Editing a minibinder against a Ronaldovirus helix-turn-helix protein

The target is a helix-turn-helix DNA binding domain protein from Ronaldovirus.

Target sequence: MNIYELENNASAAIGNMDQDSLECVVVSRIWNNAMNVRWLVSKRNNRGGNKPSKYMIREAISVVQEGIRIFKASGEPWNSMLPKEVQDYARACIAEGREELAR

Starting binder sequence: SSSSSLSSSSLSILARLVRGFDKFPFFFDFRAVKFIKRKLKEDNSPTAKRLLRRLEAAEKRAKASGASSSFFSDDDEKKKK

The two are predicted to dock like this:
Amino acid sequence: MNIYELENNASAAIGNMDQDSLECVVVSRIWNNAMNVRWLVSKRNNRGGNKPSKYMIREAISVVQEGIRIFKASGEPWNSMLPKEVQDYARACIAEGREELAR
Amino acid sequence: SSSSSLSSSSLSILARLVRGFDKFPFFFDFRAVKFIKRKLKEDNSPTAKRLLRRLEAAEKRAKASGASSSFFSDDDEKKKK
């Protein structure tokens, strides 16, 4: 499954959540900042223009991981509320960011 | 006085989110903050008011941080010398 399919699956999973819920806010924050990791990697590989630092990639990854930890640390209904599709997308984005950080 | 729509577990999660906004200002999520401000204002408890003040302070710092050149400067890994 390619990264665009993972992104769309995660977006669809968020769309099926209660949009007026705190869990949806936290999940959306994970998804948005997973996209920010990819965007930062892309900007570092653009020609011309300002290049975001690796520090920004580390921070974006940290935001994603903290969002995931909120679900895990909060016990059961929260632990099962994080959609698998969002986790899969976040993992793929983090892997891309870590690959850039290793360069 | 109205809604205790926020449980103590929800308030605890909001406290963690507010600390995260303060810790990672470049990835300050203004859409999430708008939602959280609304929920804290509806709850209006002493805890919610305290979190709202912290969130607003974090938002102000994030706006100032977003102008920081250290995030848009060249990587210092190249020739430092």

All structures and binding effects here are model predictions, and experiments might show otherwise.

What happens to predicted affinity when S70P and E77D are introduced into the binder? Neither S70, in a loop, nor E77, in helix 4, keeps up any contact with the target.

Result: Predicted affinity holds steady, and the starting design is kept. Binder F71 gains contact with target L40, but the new residues stay unengaged, which probably explains the lack of effect.

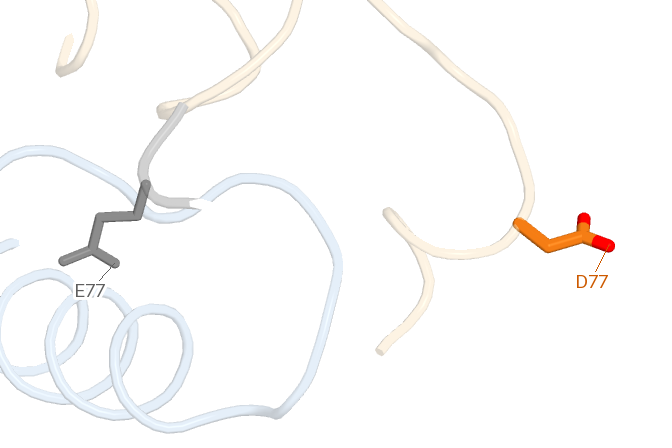
E77D, with the old side chain gray and the new one orange; target residues, blue in other close-ups, are too distant to draw. Here and below, any dashes link polar atoms that lie close in one sampled model; the description keeps to bonds found in a majority of the models.

Keep, cut or indifferent: what is the call on F26A with D29H? Both sit in a binder loop, where F26 rests against target M56 and D29 grazes target R29.

Result: Cut; modelled binding worsens greatly. The candidate has no reliable placement on the target. Losing a ring that covers a methionine is a plausible cause, but either edit could be responsible.

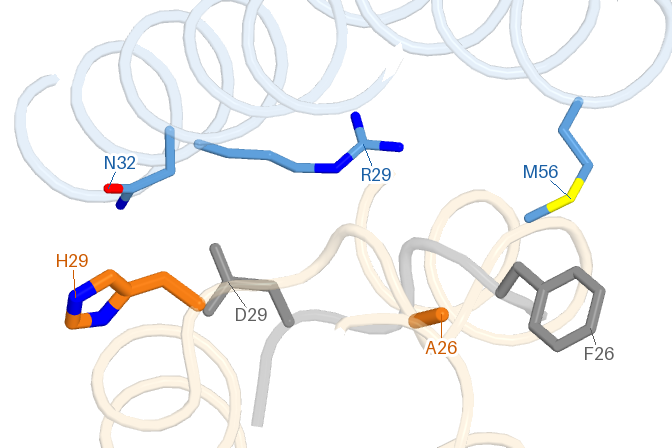
D29H and F26A beside target R29, N32 and M56.

Does E77D alone bring stronger predicted binding than the best design so far? Binder E77, in helix 4, has no lasting partner on the target.

Result: No; predicted binding is about the same, and the edit is dropped. D77 finds no partner either, so shortening this acidic side chain seems to matter little.

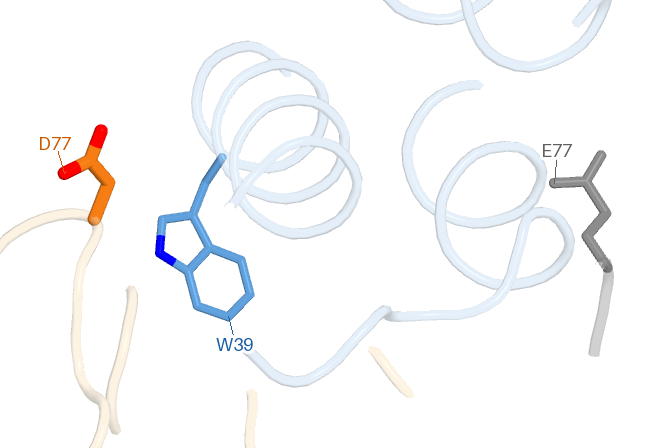
E77D with target W39.

Consider D29Y, at the binder loop aspartate that brushes target R29. Is it worth making?

Result: Probably not; binding is predicted to fall, and D29 stays. No dependable bound structure emerges. Tyrosine, like the earlier histidine, adds bulk and removes a negative charge near target R29. The aspartate may offer electrostatic attraction or help shape its loop, though its faint contact cannot settle the matter.

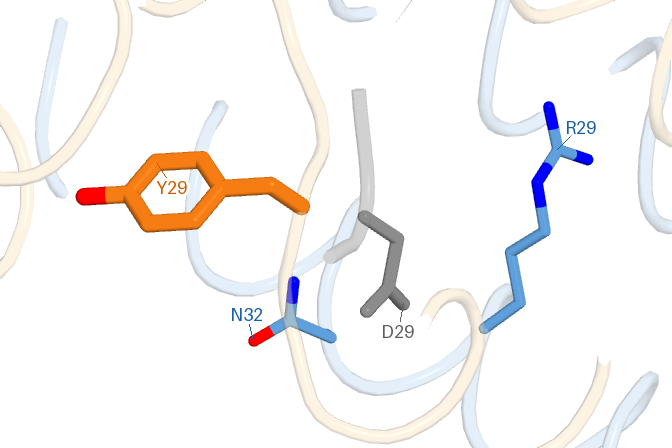
D29Y beside target R29 and N32.

How does predicted affinity respond to I13W and F21P in binder helix 1? I13 lies against target L22, I70, S74 and W78, and F21 against target R29.

Result: Predicted affinity falls, and both edits are discarded. The binder's position becomes uncertain. Tryptophan may be too large for the site, and proline can break a helix as well as removing the ring from target R29, but these effects are not separated.

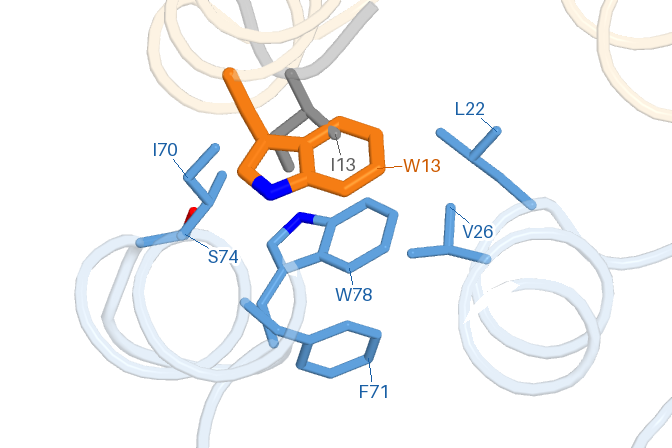
I13W among target L22, V26, I70, F71, S74 and W78.

Is I13T with K80R a keep, a cut or a matter of indifference? Binder I13 touches target L22, I70, S74 and W78, while K80, in the C-terminal tail, has no regular contact.

Result: Keep; computed binding improves greatly, making this the best design so far. T13 still touches target L22 and hydrogen-bonds to target E76, and binder F71 meets target L40. Threonine is branched like isoleucine but carries a hydroxyl, which may suit this border between a hydrophobic patch and a polar loop. R80 remains unengaged, so I13T is the likelier contributor, although it is not tested alone.

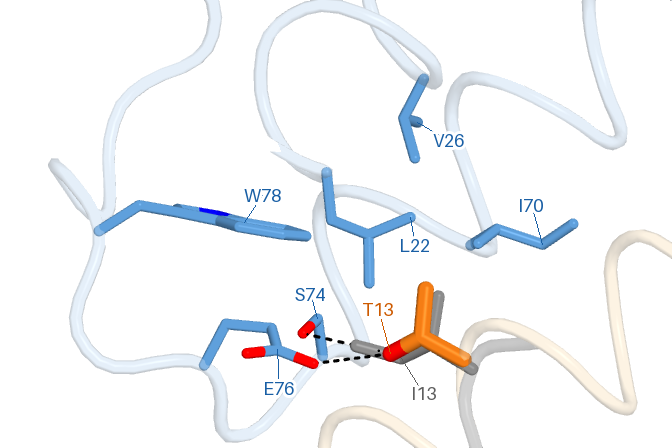
I13T among target L22, V26, I70, S74, E76 and W78.

Do S10L and T13I strengthen predicted binding? In binder helix 1, S10 hydrogen-bonds to target E76 through both backbone and side chain, and T13 bonds to the same glutamate while touching target L22.

Result: No, predicted binding weakens sharply, and the pair is rejected. L10 leans on target L22 and I13 on target S74 and W78, but neither bonds to target E76. The added hydrophobic contact apparently cannot replace hydrogen bonds to that carboxylate.

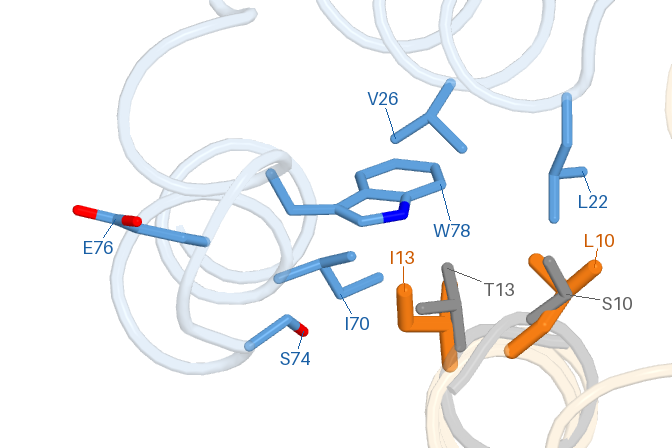
T13I and S10L with target L22, V26, I70, S74, E76 and W78.

Would L17F with F27W be worthwhile? Binder L17, in helix 1, contacts target V26. Loop residue F27 nestles among target L40, E59, A60 and V63, and its backbone hydrogen-bonds to target R29.

Result: Probably not; a large fall in binding is predicted, and neither edit is kept. The candidate cannot be placed with confidence. Both edits enlarge side chains already in contact with the target, so crowding at one or both sites is a reasonable guess.

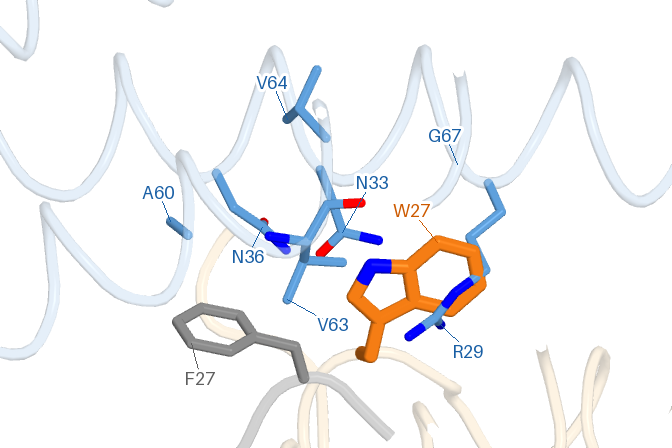
F27W laid onto the earlier design's pose, with target R29, N33, N36, A60, V63, V64 and G67.

What does K81R do to predicted affinity? K81 ends the binder's tail and makes no stable contact with the target.

Result: Predicted affinity rises, and the candidate becomes the best design so far. R81 lightly brushes target I14, Q19, S28 and W31. Binder R80 now rests on target N32, while binder F71 leaves target N36. Arginine's broad, flat guanidinium group may help settle the tail on this partly polar surface.

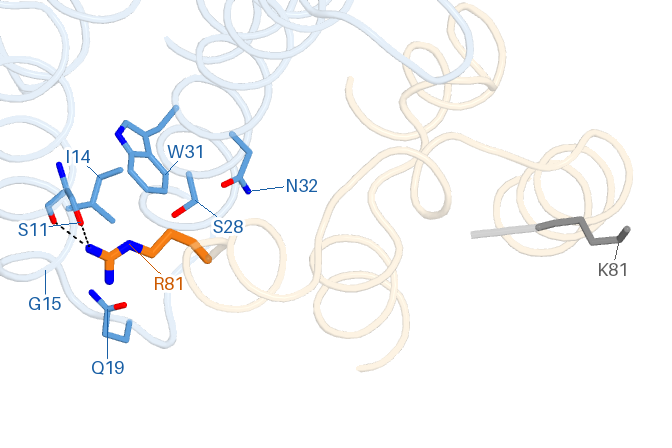
K81R near target S11, I14, G15, Q19, S28, W31 and N32.

What is the call on R16E with F35Y: keep, cut or indifferent? Binder R16, in helix 1, leans on target I70, and F35, in helix 2, covers target D20, S21, L22 and V25.

Result: Keep; modelled binding improves, and both edits join the best design so far. Y35 preserves the ring's contacts and adds a hydrogen bond to the backbone of target L22. E16 still touches target I70 and forms a salt bridge with target R69, while binder R19 pairs with target E66. Like charges also approach, E16 to target E66 and R19 to target R69. The gain may come from the hydroxyl, the charge pairs or both.

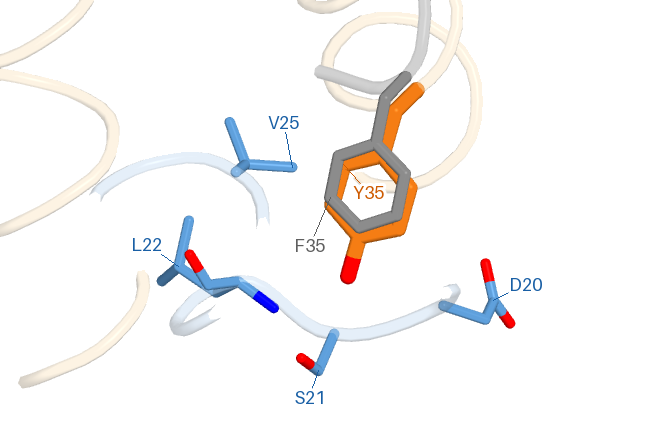
F35Y with target D20, S21, L22 and V25.

Is binding expected to be stronger with F71P and K79R? Binder loop residue F71 lies on target W39 and L40, and K79, in helix 4, on target M35.

Result: No; predicted binding roughly matches the best design so far, which is retained. P71 touches only target W39, and R79 trades target M35 for a salt bridge with target E7. These changes may offset each other, or each may be minor.

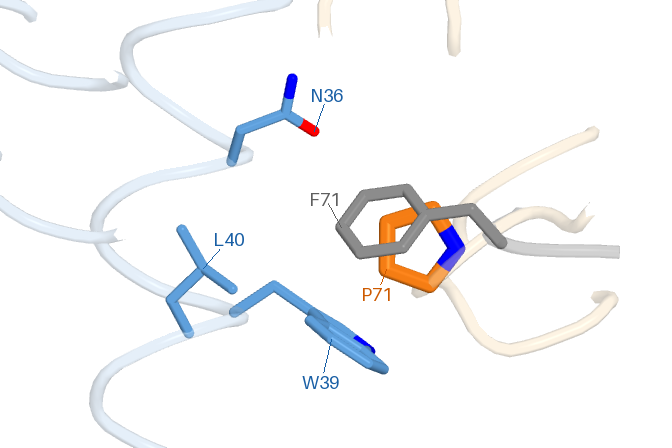
F71P beside target N36, W39 and L40.

Suppose binder helix 4 takes D76A and K79R. D76 only skims target W39, and K79 rests on target M35. Is the pair worth it?

Result: Not for binding; no real change is expected, so it is set aside. A76 has no lasting contact, and R79 moves against target W31. Binder R81 gives up the hydrogen bonds to target S11 and the packing against target I14 that it has in the best design so far, suggesting that these are dispensable.

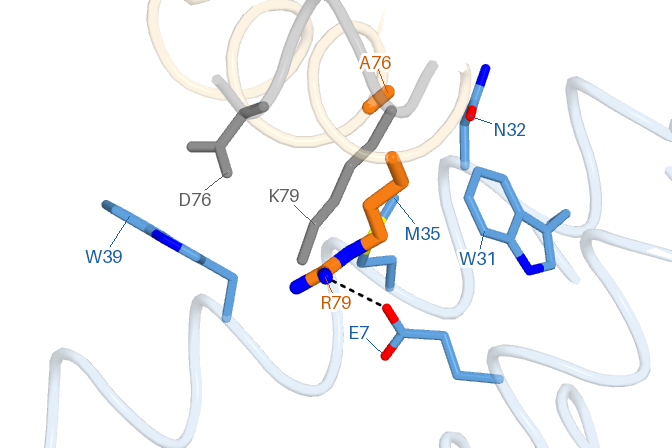
K79R and D76A with target E7, W31, N32, M35 and W39.

What happens to modelled affinity with L14E and F72K? Binder L14, in helix 1, sits against target L22, and loop residue F72 against target N36.

Result: Modelled affinity falls steeply, and the edits are discarded. Neither new residue holds on to the target, and the binder shifts. Binder T13, L17 and F24 pick up target W78, I70 and E66 respectively, but S9 leaves target G75, and S9 and S10 lose hydrogen bonds to target E76. Putting charges in place of nonpolar contacts probably unseats the binder, though each edit's share is unknown.

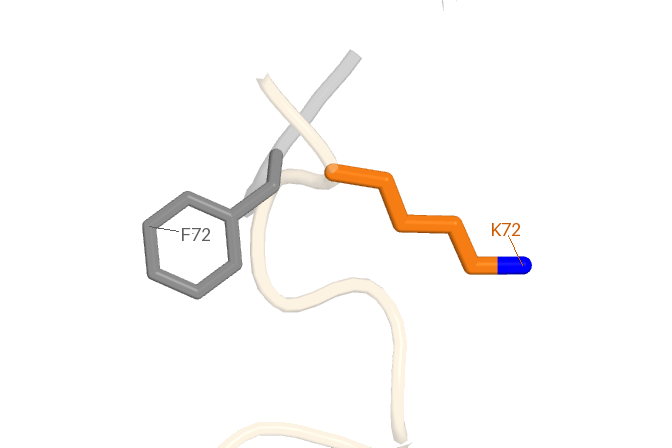
F72K, with no target residue near enough to draw.

Keep, cut or indifferent for D76A by itself? This aspartate in binder helix 4 makes only glancing contact with target W39.

Result: Indifferent; computed binding is flat, and D76 stays. A76 just reaches target M35. Binder F71 loses target L40 and R81 loses its hydrogen bonds to target S11, so these contacts appear to contribute little.

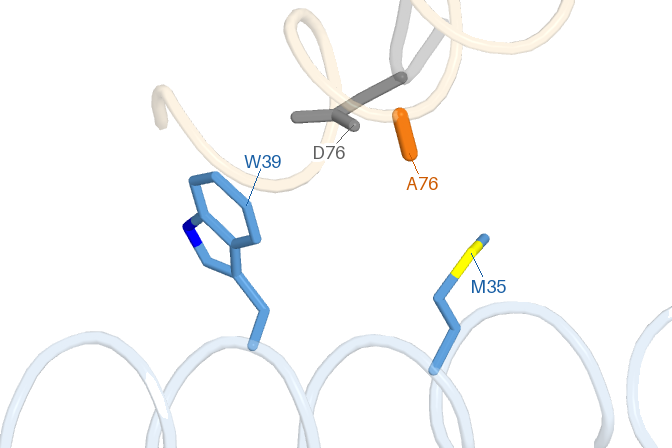
D76A beside target M35 and W39.

Do F27G and R38Y bring stronger predicted binding? Binder loop residue F27 is now surrounded by target N36, L40, M56, E59, A60 and V63, with its backbone bonded to target R29. Binder R38, in helix 2, forms a salt bridge with target D20.

Result: No, predicted binding is much weaker, and both edits are rejected. G27 merely grazes target N36, Y38 finds no partner, and binder R81 lets go of target S11 and I14. Glycine likely leaves a largely hydrophobic pocket empty, while tyrosine cannot supply arginine's charge. Either loss could matter.

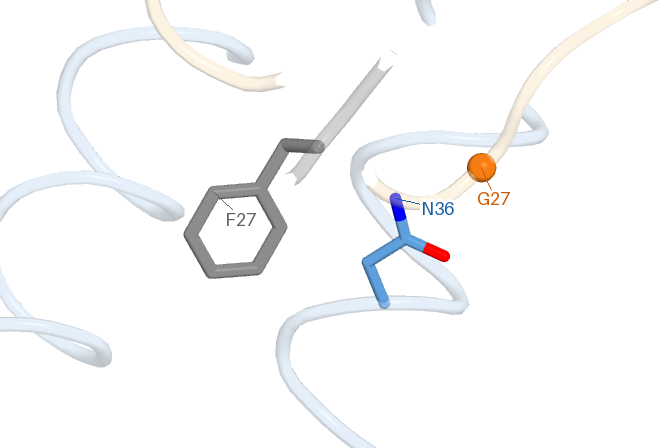
F27G with target N36.

Is S9Y with Y35L worth adopting? Binder S9, in helix 1, touches target G75 and hydrogen-bonds to target E76. Y35, in helix 2, covers target D20, S21, L22 and V25 and bonds to the backbone of that leucine.

Result: Probably not; binding is predicted to drop sharply, so S9 and Y35 remain. The binder moves, with Y9 lying against target L22 and W78 and hydrogen-bonding to target E23 and the L22 backbone. L35 retains only target L22. Binder T13 slides from target L22 to S74 and W78, and binder S10 releases target E76. The new contacts seem a poor exchange for the glutamate's hydrogen bonds and the broad ring at binder position 35.

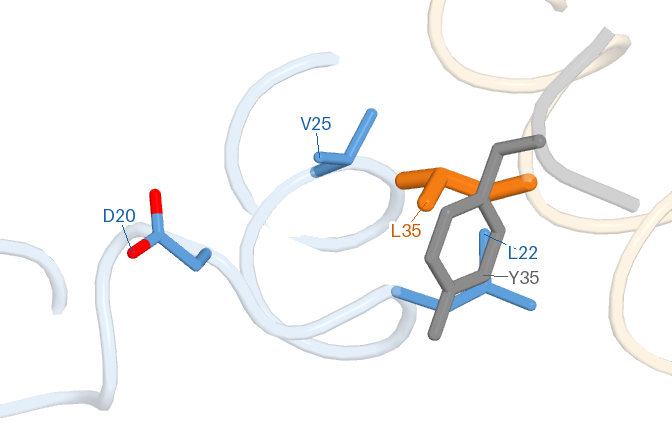
Y35L with target D20, L22 and V25.

Where does predicted affinity go with R19Y and F24R? Binder R19, in helix 1, pairs with target E66 and lies near the like charge of target R69. Loop residue F24 rests on target E59, S62 and V63.

Result: Predicted affinity holds steady, and the best design so far is unchanged. Y19 disengages, while R24 forms salt bridges with target E59 and E66. Binder E16 is no longer close to target E66, and binder F27 loses target L40. The new charge pairs may compensate for the lost ring and salt bridge.

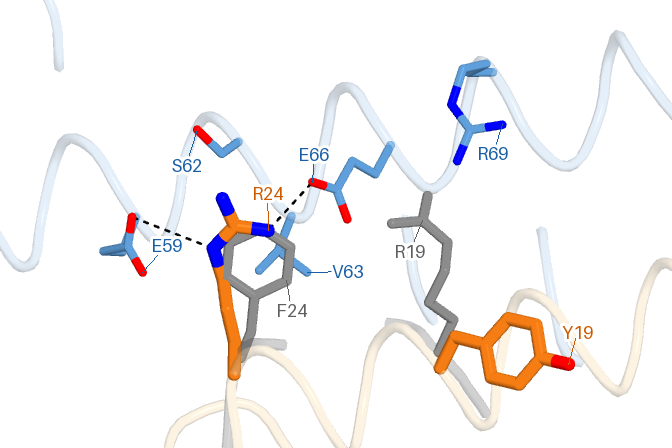
F24R and R19Y with target E59, S62, V63, E66 and R69.

How should D76E be called: keep, cut or indifferent? Binder D76, in helix 4, is only just within reach of target W39.

Result: Indifferent; modelled binding is level, and the edit is left out. The longer side chain skims target M35, and binder R81 loses target S11 and I14. With alanine and glutamate both tolerated, this position looks peripheral.

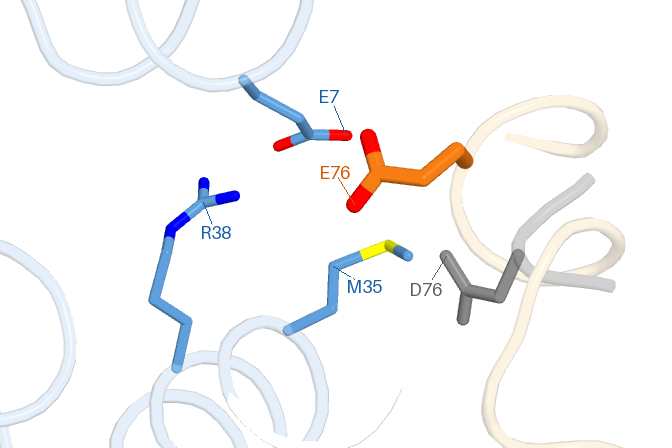
D76E near target E7, M35 and R38.

Does K23R improve predicted binding over the best design so far? Binder K23, in helix 1, makes faint contact with target E66.

Result: No; predicted binding is much the same, and K23 stays. R23 touches target E66 just as faintly, so the swap apparently preserves the charge without adding anything useful.

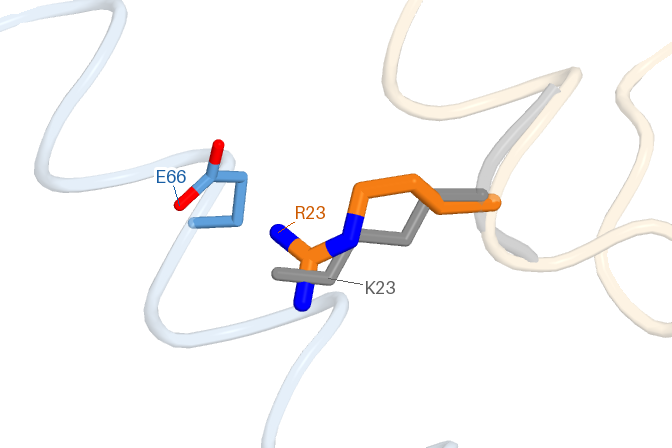
K23R beside target E66.

The best design overall carries I13T, R16E, F35Y, K80R and K81R. It is predicted to bind far better than the starting design, and its interface is modelled with confidence.

Final binder sequence: SSSSSLSSSSLSTLAELVRGFDKFPFFFDFRAVKYIKRKLKEDNSPTAKRLLRRLEAAEKRAKASGASSSFFSDDDEKKRR

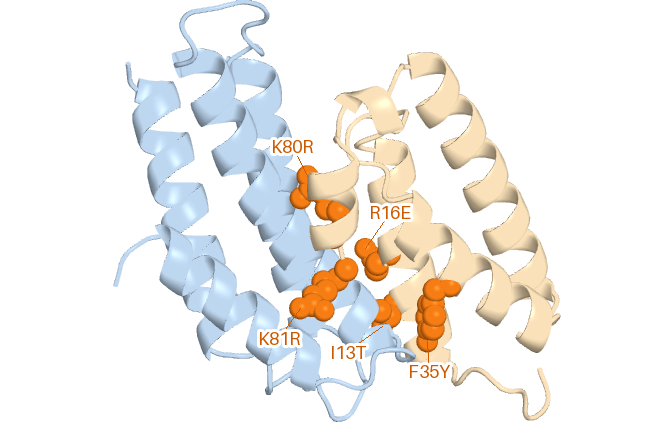
The whole final complex, with the target pale blue, the binder pale orange and the side chains that differ from the start as orange spheres.

The predictions favor small hydroxyl-bearing side chains at binder positions 9, 10 and 13, where they hydrogen-bond to the target loop containing S74 and E76. Beside them, leucines at 14 and 17 cover target L22 and V26. The favored design also sets E16 and R19 opposite target R69 and E66, a tyrosine at 35 against target L22 and its neighbours, and R38 against target D20. In the binder's central loop, F27 fills the pocket around target L40, A60 and V63, with F26 on target M56 and an aspartate preferred at 29. Most of these preferences are inferred from paired edits, so they are less certain individually.

Toward the C terminus, the predictions favor arginine over lysine at binder position 81, even though its exact contacts vary. They are largely indifferent to the edits tried at 23, 70, 71, 76, 77 and 79, and they tolerate arginine at 24 together with tyrosine at 19. They argue against bulky or purely hydrophobic residues at 9, 10 and 13, proline in helix 1, and charges in place of the nonpolar contacts at 14 and 72. They also disfavor enlarging 17 and 27 together, and candidates that strip the ring from 26, 27 or 35.